# A nanobody at the helical patch of a Ciona fatty acid-binding protein

A phenylalanine near the start of a short helix was the landmark of this site on the brain-like fatty acid-binding protein of Ciona. An alanine, leucines and a lysine followed it along the helix, with loops on either side. The binder was a nanobody (VHH), altered one swap at a time, and each variant was compared with the running best. All structures and binding effects here were computed rather than measured, and they may be mistaken.

Target sequence: MAAALNGVWKIKTSENFDEYMKALGVNFALRKLGNLAKPVLTIKIEGNEVFLKSVSTARNIETKCTIGVEWDEATPDGRKCKSIMTWDGSKLVQVQKWDGKQTTVTRYLKDGNLEMDLEIDDIKAHRVYEKSE

Starting nanobody: QVQLVESGGGLVQPGGSLRLSCVDSRSSSDYVARNWYRQAPGKERELVAALFTFGSTIYADSVKGRFTISRDNAKNTVYLQMRDLKPEDTAVYYCNLESRKPNAEQPWGQGTQVTVSS

Residues are numbered sequentially along each chain, with no antibody numbering scheme. At the start, the nanobody's framework residues Y37 and L47 lay against that phenylalanine, the target's F28. CDR2 covered the target's helix around L33, while CDR3 ran past its G25 and N27.

## CDR3 and CDR2 around the helix

Step 1 swapped N to F at position 103, in CDR3, and the modelled interaction got stronger. The asparagine had made a backbone-to-backbone hydrogen bond with the target's G25. The phenylalanine kept that bond and also settled against the target's L24 and G25. Glycine leaves its backbone exposed, so a flat ring probably found useful surface to cover there. This variant became the running best.

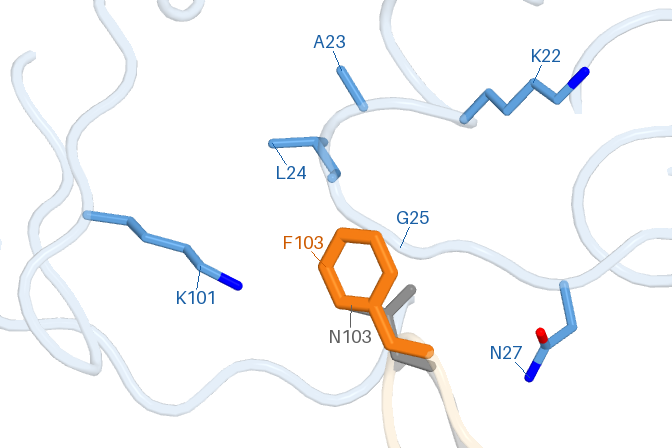
N to F at position 103, with the old side chain in gray, the new one in orange and target residues, including L24, G25 and N27, in blue. In every panel, a dashed line is a polar contact in that particular model; the description keeps to bonds found in a majority of the models.

Step 2 tried F to L at position 54, in CDR2, which left the modelled interaction much weaker. F54 had rested on the target's L33 and R59, and with leucine no reliable pose emerged. An aromatic ring can pair with both a leucine and an arginine's flat, charged end, and the smaller aliphatic group may have been unable to do both. F54 stayed.

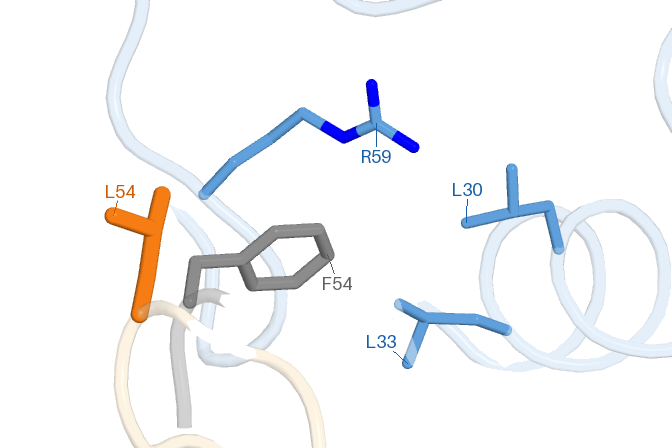
F to L at position 54, near the target's L30, L33 and R59.

In step 3, S to A at position 56 made no real difference to the modelled interaction. This CDR2 serine had only grazed the target's A58, and alanine made no lasting contact. The hydroxyl seemed to contribute little at this stage, and the running best was unchanged.

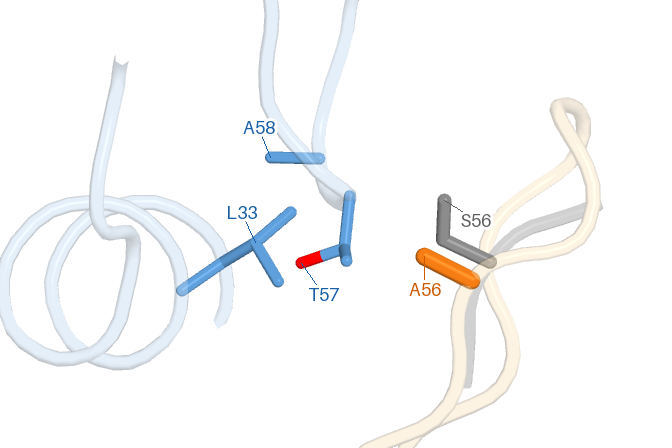
S to A at position 56, beside the target's L33, T57 and A58.

With E to F at position 98, in step 4, the modelled interaction weakened sharply. This CDR3 glutamate had lain against the target's N27 and A29 and hydrogen-bonded to the backbone of A29 and L30. The variant could not be placed with confidence. The first turn of a helix exposes backbone NH groups that suit a carboxylate, and a bulky ring that cannot accept their hydrogen bonds was probably a poor substitute. E98 was retained.

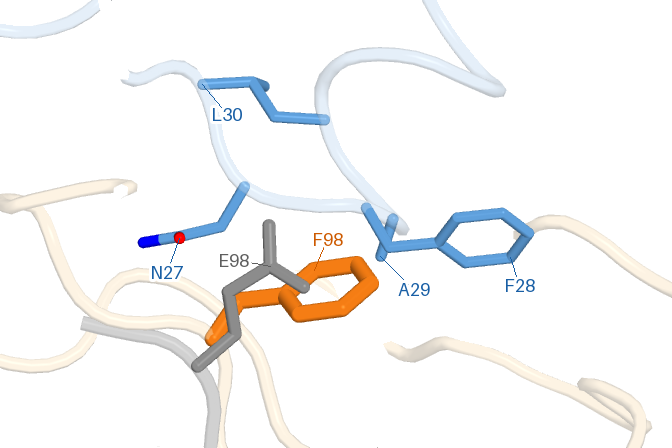
E to F at position 98, laid onto the earlier pose, with the target's N27, F28, A29 and L30.

Step 5 put in P to I at position 102, and the modelled interaction became far weaker. The proline, also in CDR3, had sat on the target's G25, whereas the isoleucine variant had no dependable pose. Both side chains are nonpolar, so the loss may have come from giving up proline's compact ring and its restraint on the backbone. The swap was dropped.

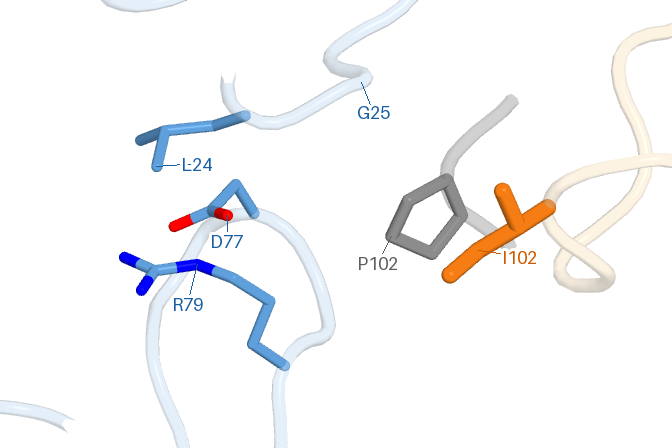
P to I at position 102, overlaid on the earlier pose, near the target's L24, G25, D77 and R79.

## The L33 face and the N27 edge

Step 6, I to F at position 58 in CDR2, gave a weaker modelled interaction. Isoleucine had covered the target's K32 and L33. The ring kept K32 but traded L33 for L36, while the nanobody's L47 picked up the target's A29 and its F54 picked up L30. These new contacts brought no net benefit, perhaps because the ring fitted the helix less snugly than an aliphatic chain. I58 remained.

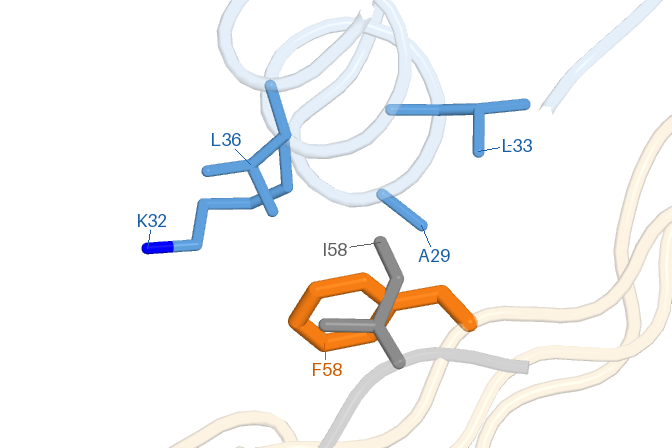
I to F at position 58, against the target's A29, K32, L33 and L36.

The modelled interaction held level in step 7, after K to R at position 101 of the nanobody. In the running best, this CDR3 lysine only brushed the target's N27, and the arginine variant hydrogen-bonded to N27 through its backbone. Such a bond needs no particular side chain, and the positive charge was preserved, which may explain the tie. The lysine was kept.

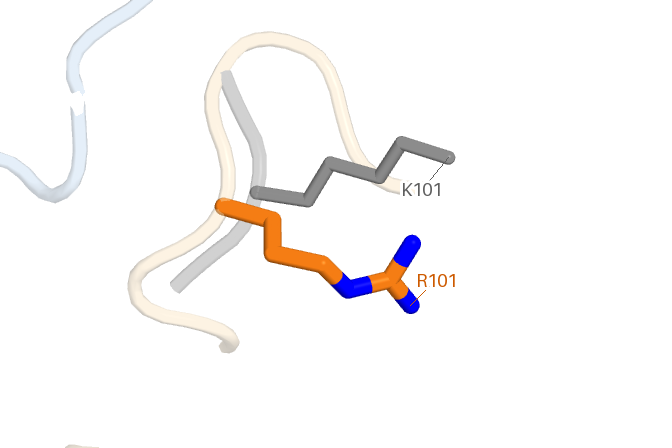
K to R at position 101 of the nanobody, with no target residue close enough to be drawn.

Step 8 made the swap F to V at position 52, and the modelled interaction lost a great deal of strength. This CDR2 ring had spanned the target's A29, L30 and L33, the nonpolar face of the helix. With valine, no convincing complex formed. The short side chain probably could not reach across that surface, and F52 stayed in place.

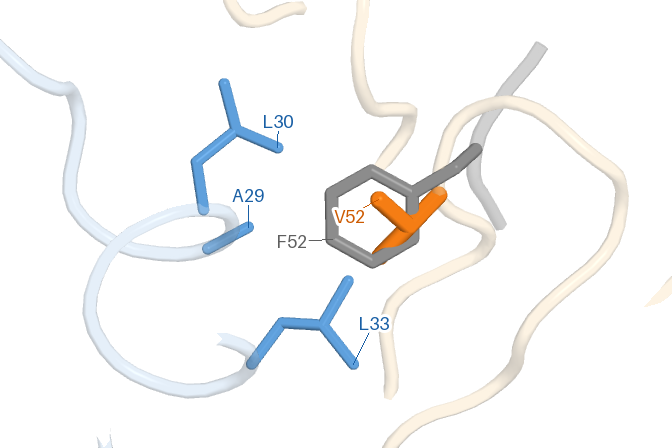
F to V at position 52, facing the target's A29, L30 and L33.

In step 9, S to F at position 56 left the modelled interaction about where it had been. Serine had hardly reached the target's A58, while phenylalanine lay against its L33, T57 and A58. The contacts did not explain why this added nothing. Together with the alanine result, it suggested a tolerant position, and serine was carried on.

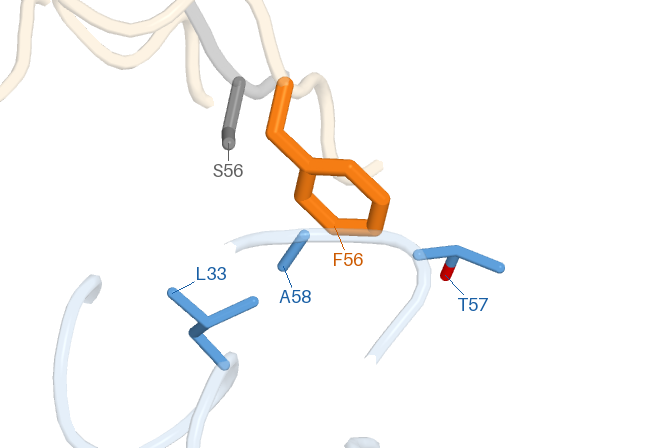
S to F at position 56, alongside the target's L33, T57 and A58.

## CDR1 and CDR3 on the flanking loops

Step 10 introduced V to W at position 32, in CDR1, and the modelled interaction grew stronger. Valine had made no consistent contact with the target. Tryptophan reached its L30 and D77, and the nanobody's S56 came to rest on the target's L33. The large indole appeared to bridge the helix and a neighbouring loop, across a gap too wide for valine. This design, with W32 and F103, became the running best.

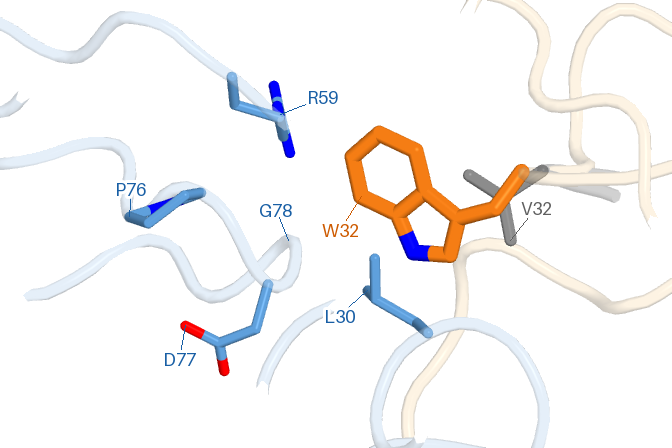
V to W at position 32, among the target's L30, R59, P76, D77 and G78.

Step 11 tested P to S at position 102, and a much weaker modelled interaction followed. Proline had leaned on the target's G25, and the serine variant found no trustworthy pose. Since a small polar residue fared as poorly as a larger nonpolar one, proline's hold on the shape of CDR3 seemed a likelier explanation than size or polarity. P102 was kept.

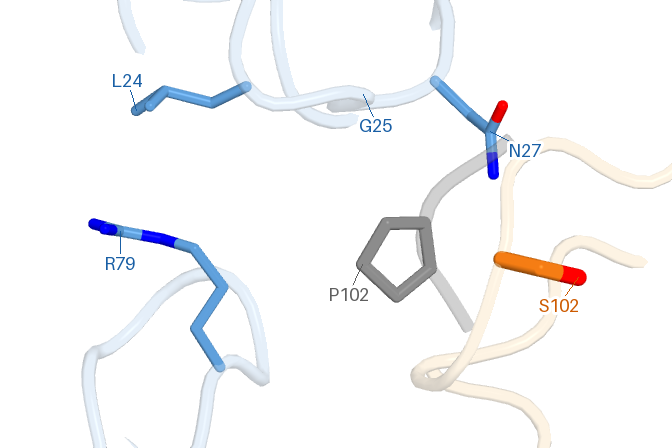
S in place of P at position 102, set on the earlier pose, near the target's L24, G25, N27 and R79.

In step 12, S to L at position 99 strengthened the modelled interaction. The backbone of this CDR3 serine had hydrogen-bonded to the target's N27, yet the leucine only skimmed that residue. The contacts therefore did not account for the gain, although an effect on the loop's own shape was possible. L99 joined W32 and F103 in the running best.

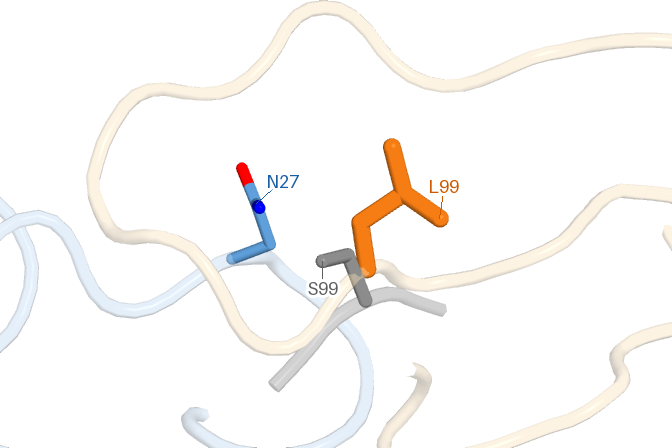
S to L at position 99, next to the target's N27.

## CDR2 along the helix

Step 13 exchanged I to L at position 58, with essentially no change in the modelled interaction. Leucine covered the target's K32 and L33 just as isoleucine had. Nearby, the nanobody's L47 gained the target's A29 and its F54 gained L30, while its S56 lost L33. Either aliphatic shape seemed to suit a leucine and the hydrocarbon stem of a lysine. The running best kept isoleucine.

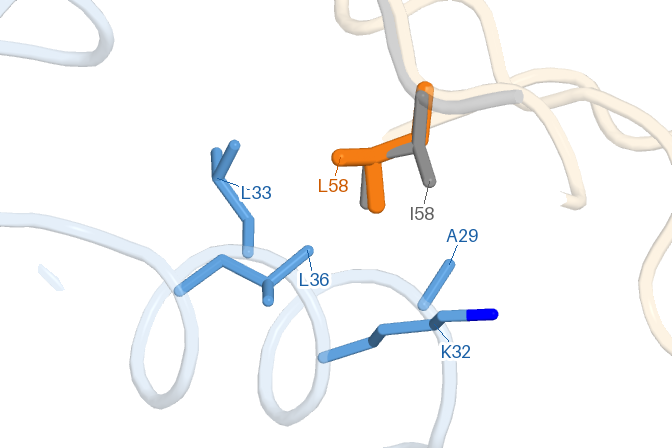
I to L at position 58, by the target's A29, K32, L33 and L36.

After I to D at position 58, in step 14, the modelled interaction was far weaker. The isoleucine's contacts with the target's K32 and L33 gave way to an uncertain pose. An acid might seem a natural partner for lysine, but this position apparently needed nonpolar packing, and a short carboxylate beside L33 would be costly to strip of water. The swap was not kept.

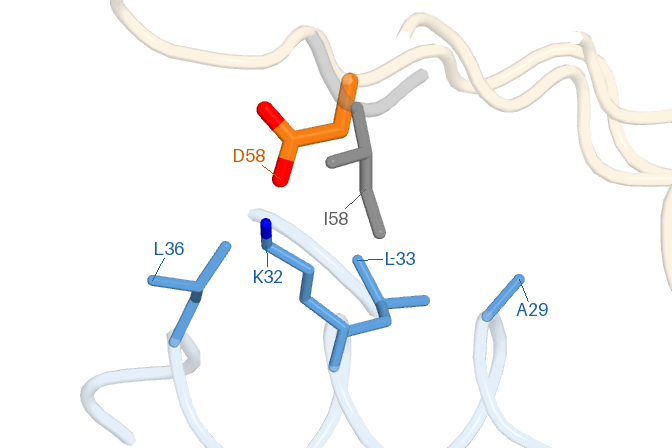
I to D at position 58, superimposed on the earlier pose, with the target's A29, K32, L33 and L36.

Step 15 swapped F to Y at position 52, and the modelled interaction fell off steeply. Phenylalanine had fitted against the target's A29, L30 and L33, but the tyrosine variant could not be positioned reliably. The added hydroxyl may have lacked room or a polar partner. With valine also much weaker, the spot seemed to need both the size and the nonpolar character of F52, which stayed.

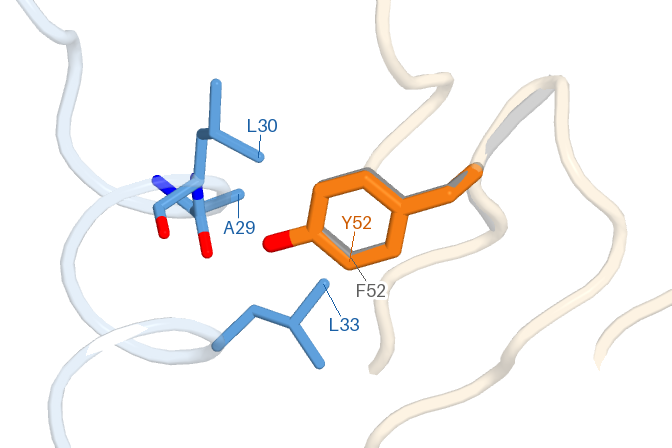
F to Y at position 52, placed on the earlier pose, opposite the target's A29, L30 and L33.

## The G25 turn and the D77 loop

In step 16, F to T at position 103 made the modelled interaction much weaker. Phenylalanine had covered the target's L24 and G25 and made the backbone bond to G25. Threonine held no steady contact, and the nanobody's Q106 also came away from the target's N27. The original asparagine had managed that bond without a ring, so threonine's branching close to the backbone may have disturbed the loop as well as shrinking its contact. F103 remained.

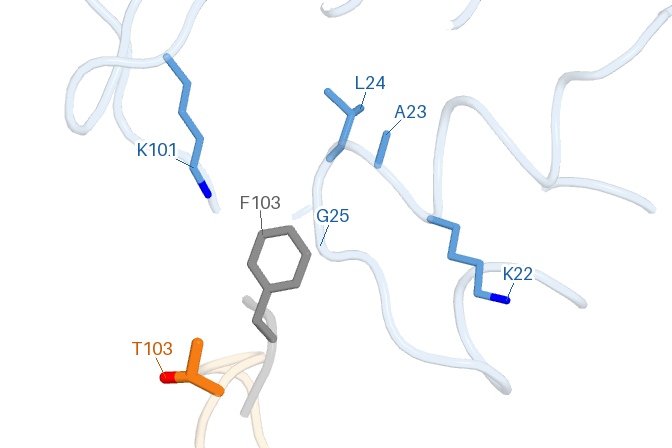
F to T at position 103, near the target's K22, A23, L24, G25 and K101.

Step 17 tried P to I at position 102 again, now alongside W32 and L99, and the modelled interaction weakened greatly. As in step 5, proline's contact with the target's G25 was replaced by no well-defined pose. The gains elsewhere had apparently not freed the loop from its dependence on P102, which was retained.

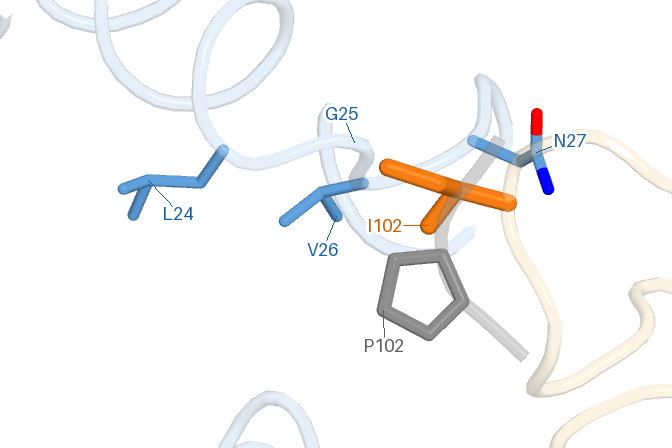
P to I at position 102, mapped onto the earlier pose, with the target's L24, G25, V26 and N27.

Step 18 made the reverse swap W to V at position 32, and the modelled interaction became far weaker. In the running best, tryptophan lay against the target's L30, P76, D77 and G78. Valine kept a steady hold on none of them, and the nanobody's S56 slipped off the target's L33. This supported the reading that the indole tied helix and loop together, and W32 stayed.

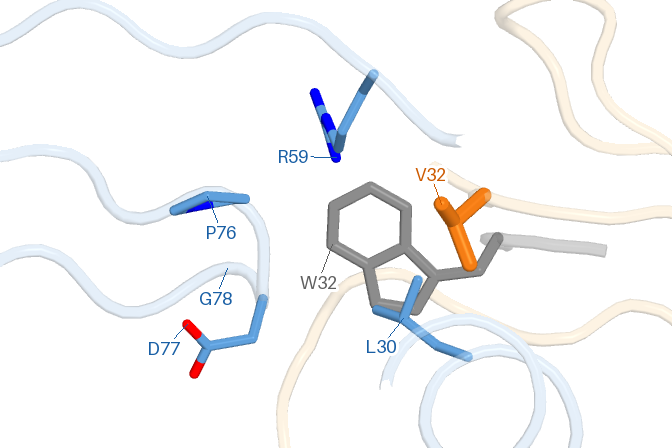
W to V at position 32, amid the target's L30, R59, P76, D77 and G78.

## The whole interface

The best design overall came from step 12 and carried V to W at position 32, S to L at position 99 and N to F at position 103. Its modelled interaction was far stronger than that of the starting nanobody, although the predicted interface was only moderately confident.

Final nanobody: QVQLVESGGGLVQPGGSLRLSCVDSRSSSDYWARNWYRQAPGKERELVAALFTFGSTIYADSVKGRFTISRDNAKNTVYLQMRDLKPEDTAVYYCNLELRKPFAEQPWGQGTQVTVSS

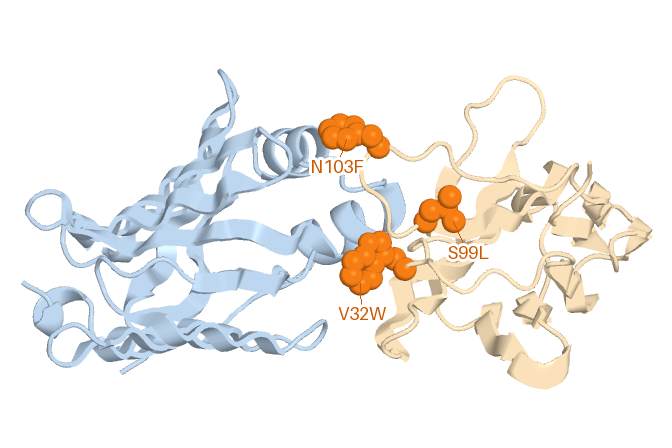
The whole final complex, with the target in pale blue, the nanobody in pale orange and the side chains that differ from the start as orange spheres.

The predictions favored nonpolar cover for the target's helix: phenylalanine at nanobody position 52 over A29, L30 and L33, phenylalanine at 54 against L33 and R59, and isoleucine or leucine at 58 along K32 and L33. The nanobody's Y37 and L47 met the target's F28 but were never varied. The main polar anchor appeared to be the nanobody's E98, bonded to the backbone at the start of the helix.

On the flanks, the predictions favored large rings, with tryptophan at nanobody position 32 reaching from the target's L30 to its D77 loop and phenylalanine at 103 covering its L24 and G25. They also favored proline at 102 and, for reasons the contacts left unclear, leucine at 99. Positions 56 and 101 tolerated the swaps tried.

The changes to avoid, on these predictions, were smaller side chains in place of the rings at 32, 52, 54 and 103, a hydroxyl on the ring at 52, an acid or an aromatic at 58, and the loss of E98 or P102.